The binder covered a surface formed by a helix of the target and the loops beside it, where small alanines lay among arginines and an exposed histidine and proline. The target was 2-amino-4-hydroxy-6-hydroxymethyldihydropteridine diphosphokinase from Caldilinea sp. All structures and binding outcomes here were computed, not measured.

Target sequence: MEVLITLGSNIDRERNIQRALAELERHPRLRVLAVSPVYVTPALGADGQPSGQADFANAAVRAETDLEPAALRQALRAIESAMGRVRTEDKFAPRPIDLDLAFYGREIIETEGRSLPDPDVLRFAHVAVPLADVAGEWVHPQTGQTLAEIAAALTNQKVETIR

Starting 72-residue minibinder: GMEELLEILEEILEALGMEDDVDINGWIDDEDDDDDPTIGFVARDDELYVLIFLMKGKLYIEIWPQRPRARR

Each step was compared with the parent, the best design up to that point.

Step 1 combined G26N and W64Q. Binder G26, in strand 1, made a backbone hydrogen bond to target S81, and W64, in strand 4, lay against target H27, P28, R29 and L67. The variant behaved as a compromised binder in the prediction. N26 kept the bond, but Q64 reached only target P28 and R29, so the loss of the broad indole face was the likelier cause.

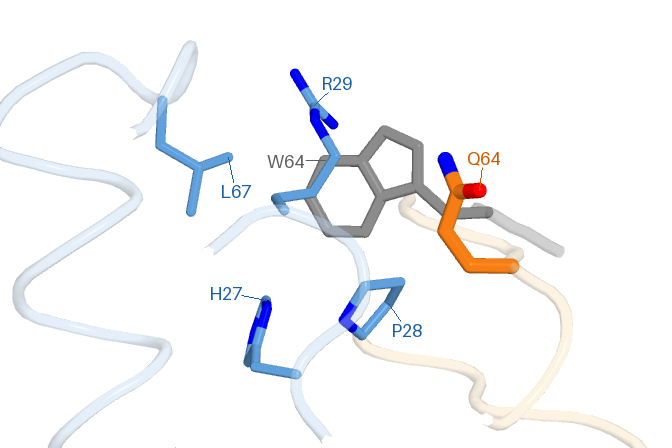
W64Q beside target H27, P28, R29 and L67, with the old side chain gray, the new one orange and target residues blue. These views use one predicted model apiece and draw its polar contacts as dashes; the text counts only contacts that most of the models share.

Step 2 made D29P, E31D and Y49F. Binder D29, in strand 1, hydrogen-bonded to target Q74 and paired with R77, while loop residue E31 only grazed the target. Y49, in strand 3, hydrogen-bonded to target H27 and rested against it and P28. These mutations seemed to leave predicted affinity far lower. No reliable pose emerged, though removing both a carboxylate and a hydroxyl plausibly weakened separate anchors.

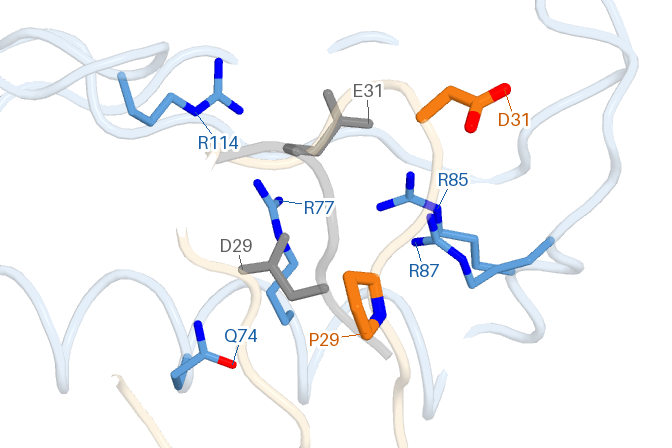
E31D and D29P laid onto the parent's pose, near target Q74, R77, R85, R87 and R114.

Step 3 paired Y49L with F53M, replacing strand 3 rings that met target H27 and P28, and A71 and Q74, respectively. The predicted affinity class was severely compromised. The binder could not be placed with confidence, perhaps because neither replacement offered a flat aromatic face.

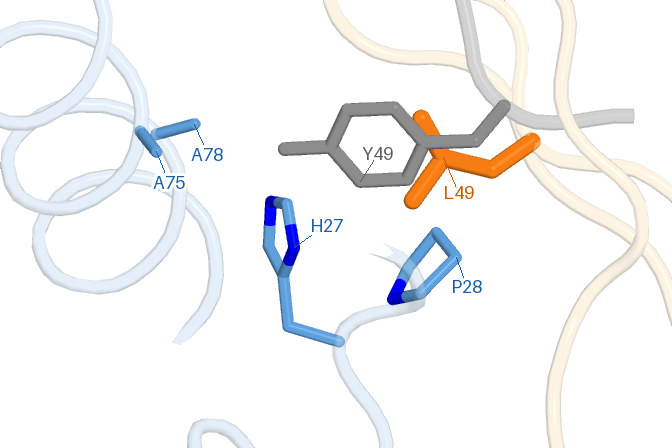
Y49L with target H27, P28, A75 and A78.

Step 4 made T38A, R44I and F53Y. Binder T38, in strand 2, and F53 both touched target Q74, while R44, also in strand 2, formed a salt bridge with target E23. The binder was then expected to bind less tightly. I44 lost the bridge, A38 hardly reached Q74 and Y53 left target A71. Binder W27 and L51 also lost their packing against Q74, suggesting a looser fit around that glutamine.

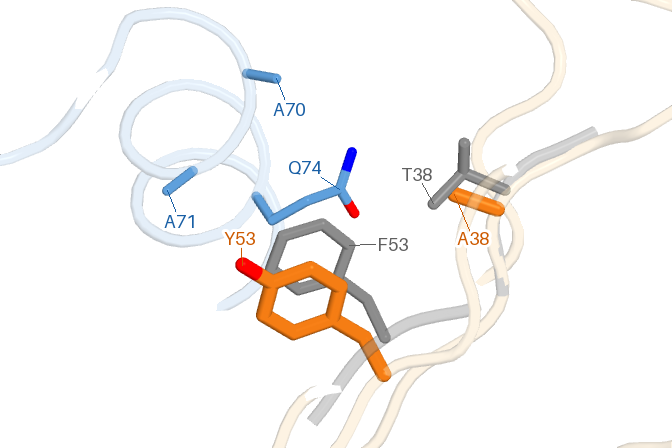
F53Y and T38A near target A70, A71 and Q74.

Step 5 introduced E62D and R67W. Binder E62, in strand 4, skimmed target A71, and loop residue R67 hydrogen-bonded to the backbone of target H27, P28 and L30. The model indicated impaired binding. D62 paired with target R29, but W67 merely leaned on target H27 and P28. The new salt bridge apparently could not replace the backbone bonds.

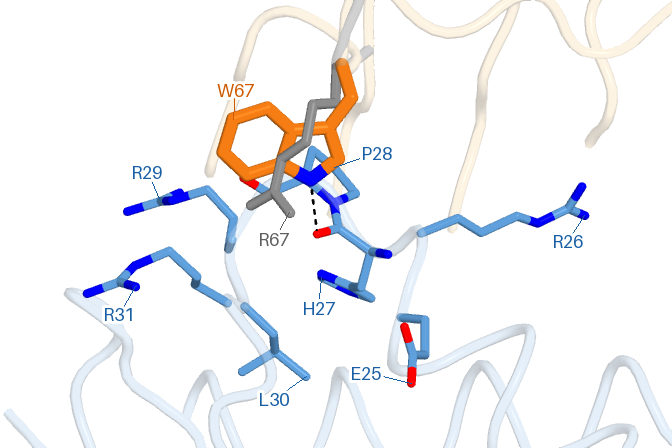
R67W beside the target segment from E25 to R31.

Step 6 combined D29P and Y49Q, at the binder's links to target Q74 and R77 and to target H27 and P28. The variant was predicted to be a badly compromised binder. Its pose was uncertain. Proline lacks both the charge and a backbone NH for strand pairing, and glutamine has no ring, so either could have been responsible.

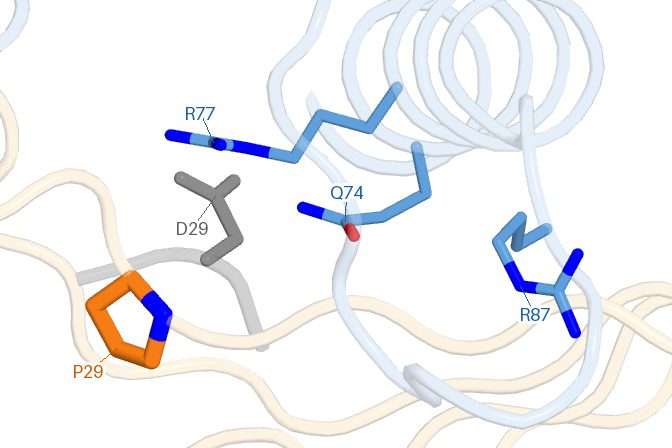
D29P with target Q74, R77 and R87.

Step 7 tried D29Q and R67Q, replacing the acid that met target R77 and the base that met the backbone around target P28. Computed affinity appeared lower. No dependable pose was found. Glutamine can still form hydrogen bonds, so the result hinted that charge mattered at one or both sites.

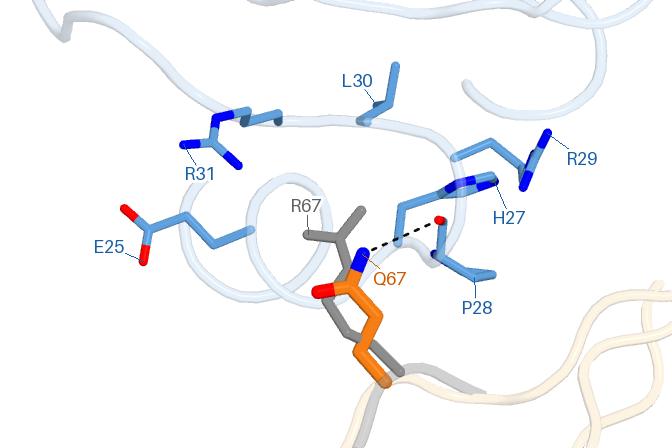
R67Q near target E25, H27, P28 and L30.

Step 8 made N25P, D29Y and Y49K. Binder N25, in strand 1, had rested on target S81 and A82, D29 on Q74 and R77, and Y49 on H27 and P28. Predicted affinity fell into a severely compromised class. With no trustworthy pose and all these contact sites altered together, the cause could not be separated.

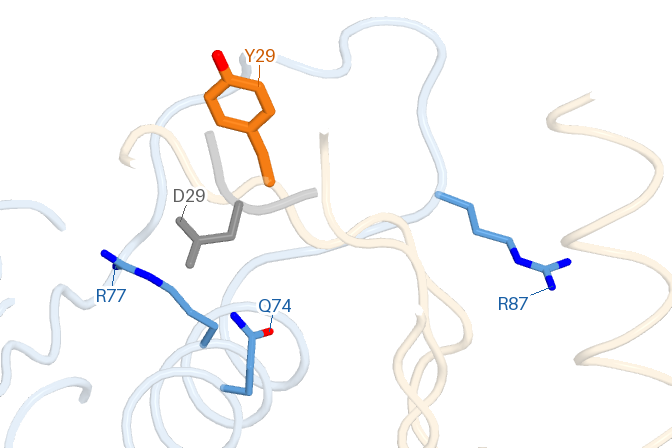
D29Y with target Q74, R77 and R87.

Step 9 made N25L, D29S and E62R, at binder positions facing target S81 and A82, Q74 and R77, and A71, respectively. Weaker binding was predicted to follow. L25 kept only A82, S29 made no lasting contact, and R62 paired with target E68. Serine was probably a poor substitute for an acid beside R77.

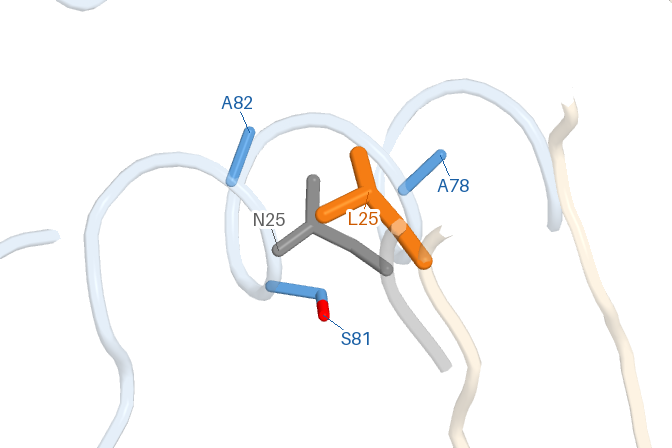
N25L near target A78, S81 and A82.

Step 10 paired F53Y with M55E in strand 3, where the old side chains covered target A71 and Q74, and A70, respectively. The model returned essentially unaltered binding. Y53 kept both partners, and E55 exchanged A70 for a salt bridge with target R114. The tyrosine thus seemed tolerable, which pointed toward T38A or R44I in step 4.

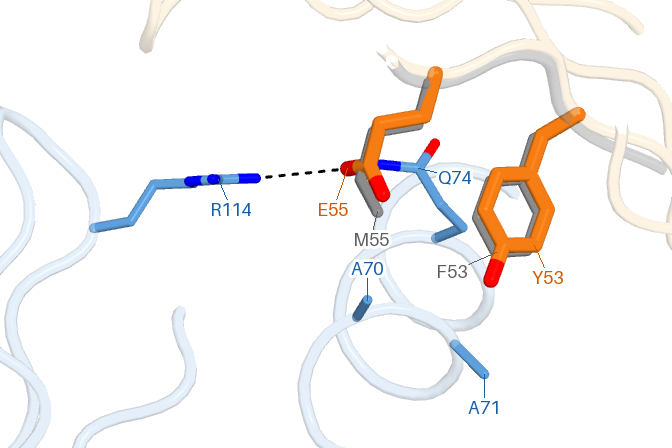
F53Y and M55E with target A70, A71, Q74 and R114.

Step 11 made N25K, W27M and Q66S. Binder N25 touched target S81 and A82, and loop residue Q66 brushed target R26 and P28. W27, in strand 1, spanned target Q74, R77, A78 and S81 and hydrogen-bonded to Q74. The variant modelled as a greatly compromised binder. Its placement was unresolved, but methionine could supply neither the breadth nor the NH of tryptophan, making W27M a natural suspect.

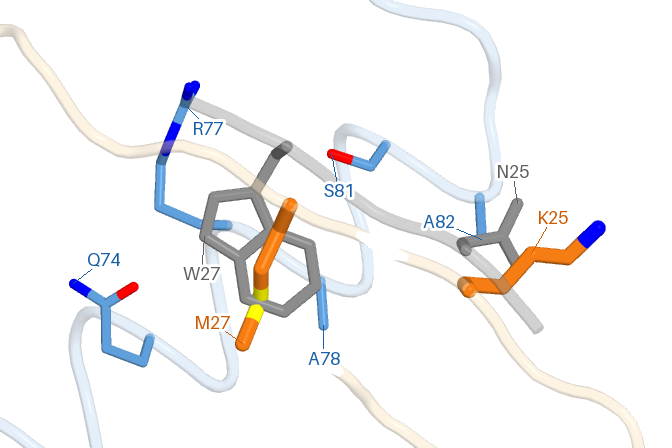
W27M and N25K along target Q74, R77, A78, S81 and A82.

Step 12 made E14K, D32E and R67K. Binder E14, in helix 1, had no stable contact, loop residue D32 paired with target R114, and R67 bonded to the backbone around target P28. The mutations appeared to leave predicted affinity higher, and the variant became the parent. The longer E32 paired with target R73, K67 bonded to the backbone of target E25, H27 and L30, and K14 stayed clear. Lysine's ammonium group plausibly suited those carbonyls, although no mutation was tested alone.

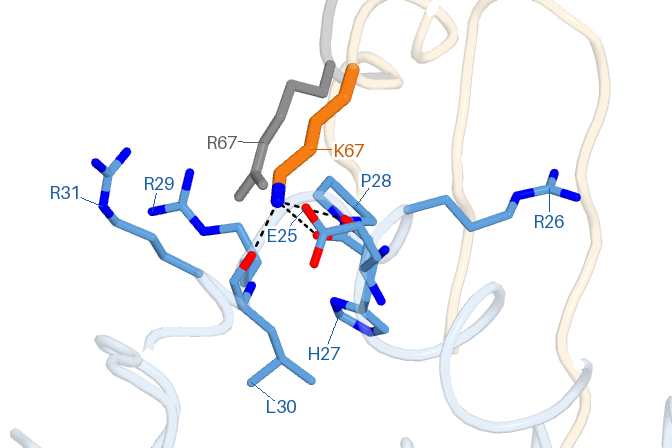
R67K beside the target segment from E25 to R31.

Step 13 combined E31Q and R44D. In the new parent, binder E31 formed a salt bridge with target R77, and R44 with target E23. The computed affinity class was compromised. Q31 only brushed target R77 and R114, while D44 switched to target R26. That new pairing apparently did not repay the bridges lost.

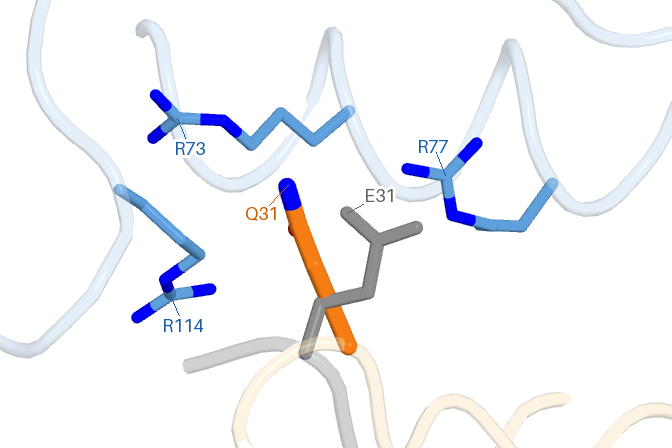
E31Q with target R73, R77 and R114.

Step 14 made D29E and R44Y, at the binder's salt bridges to target R77 and E23. The binder was expected to bind far less tightly afterward. E29 kept target Q74 and R77 and added R114, but binder E31 lost R77, and Y44 scarcely met the target. The longer acid may have displaced its neighbour, compounding the loss of the E23 bridge.

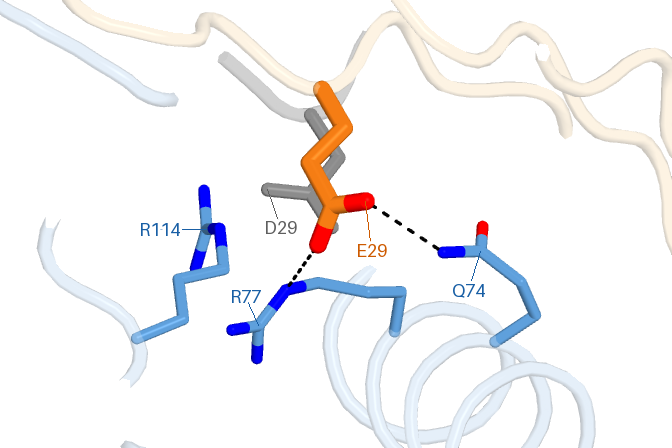
D29E with target Q74, R77 and R114.

Step 15 introduced D34P and E47K, at binder loop positions without persistent target contacts. The model reported improved binding, and both were carried forward. Neither new residue engaged the target, though binder E31 gained a salt bridge with target R114. Proline may have steadied that loop, but the contacts did not clearly explain the gain.

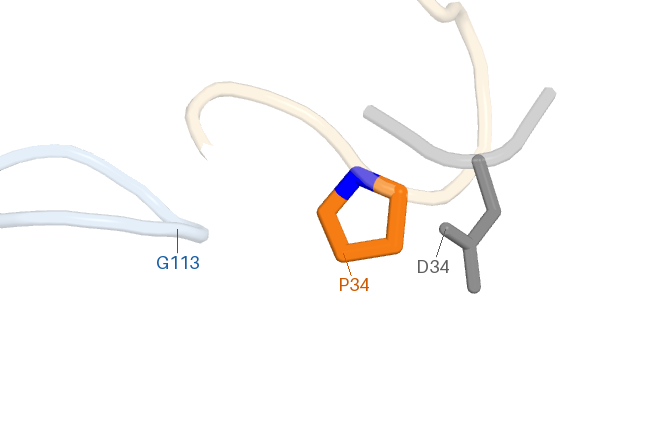
D34P near target G113.

Step 16 made E31V, E32D and Q66R. Binder E31 now paired with target R77, R85 and R114, E32 held target R73 and the G113 backbone, and Q66 grazed target P28. The variant behaved computationally as a severely compromised binder. No credible pose remained. Valine would have left the arginine cluster without its acid at position 31, a plausible cause.

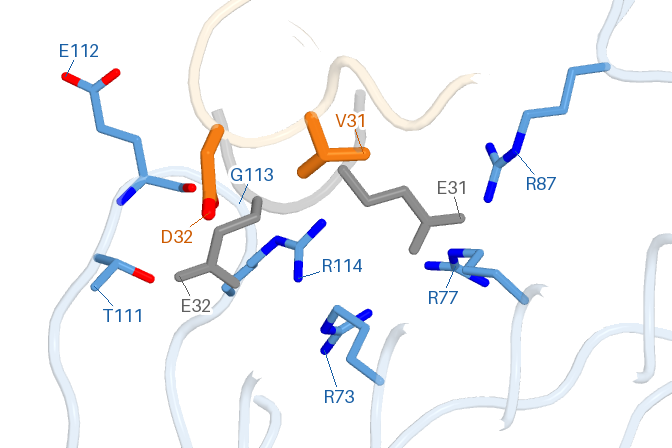
E32D and E31V with target R73, R77, G113 and R114.

Step 17 paired E10L, at a helix 1 position off the interface, with E32D, at the binder's link to target R73 and G113. Predicted affinity seemed to stay about where it was, and the parent was retained. L10 remained clear, while D32 settled against target R114 and bonded to its backbone. Either acid appeared workable here, which shifted suspicion in step 16 toward E31V or Q66R.

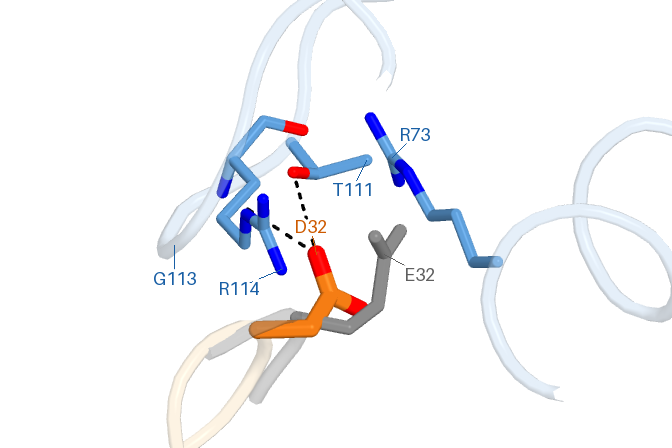
E32D with target R73, T111, G113 and R114.

Step 18 made E31D, Y49H and E62D. Binder E31 sat among the target arginines, Y49 held target H27 and P28, and E62 skimmed target L67 and A71. The predicted affinity class was strongly compromised. D31 still paired with target R77, R87 and R114, and D62 remained peripheral, but H49 lost both the hydrogen bond and the packing with H27. That loss was the likeliest explanation, given the earlier variants at position 49.

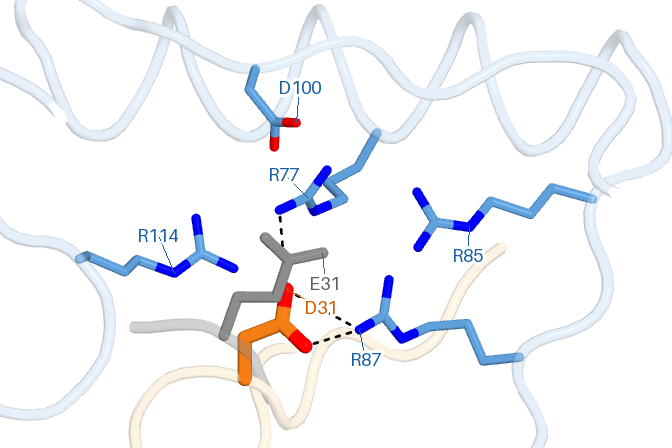
E31D with target R77, R85, R87, D100 and R114.

Step 19 combined D45S and E62F. Binder D45 lay in a loop without a regular target partner, and E62 only just reached target L67 and A71. Tighter binding was predicted to follow, and the variant became the parent. S45 stayed clear, F62 settled against A71, and binder W64 and K67 both gained contact with target H27. A ring probably suited this nonpolar patch better than a charge, although D45S may have contributed.

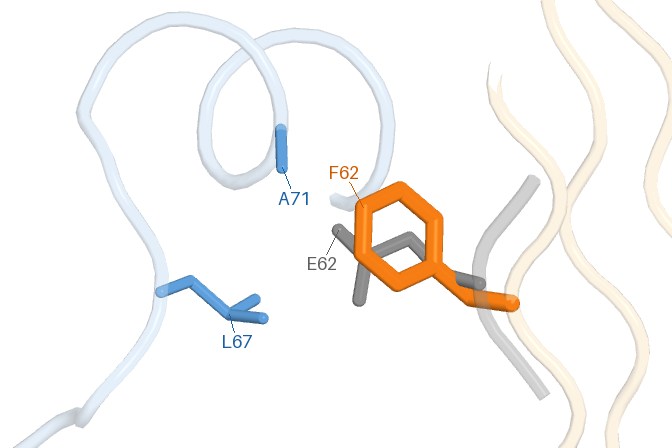
E62F beside target L67 and A71.

The step 19 design was the best overall, carrying E14K, D32E, D34P, D45S, E47K, E62F and R67K. It was predicted to bind far better than the start, with a confidently modelled interface.

Final sequence: GMEELLEILEEILKALGMEDDVDINGWIDDEEDPDDPTIGFVARSDKLYVLIFLMKGKLYIFIWPQKPRARR

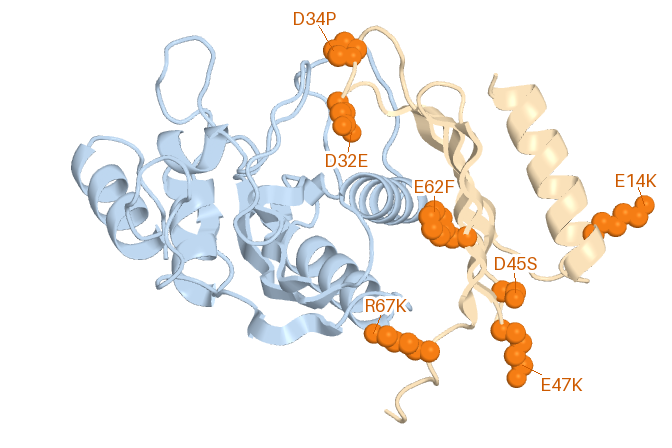
The final complex, with the target pale blue, the binder pale orange and side chains that differ from the start as orange spheres.

The predictions favored aromatic cover over the target helix and its adjoining loop: binder W27 across target Q74 to S81, F53 (or tyrosine) and F62 over target A71, and Y49 and W64 against target H27 and P28. They also favored acids along the target's arginines, with aspartate at binder position 29 and glutamate at 31 near R77, and either acid at 32 near R73 or R114. Positive charge suited binder position 44, opposite target E23, and position 67, where lysine met the backbone of target E25, H27 and L30.

The mutations to avoid, on these predictions, were replacements of Y49, which always accompanied a large loss, and of D29 or R44, which always accompanied a loss. Shrinking either tryptophan or removing the charge at 31 or 67 also fared poorly. Because the mutations came in groups, each preference remained an inference, firmest where several different substitutions agreed.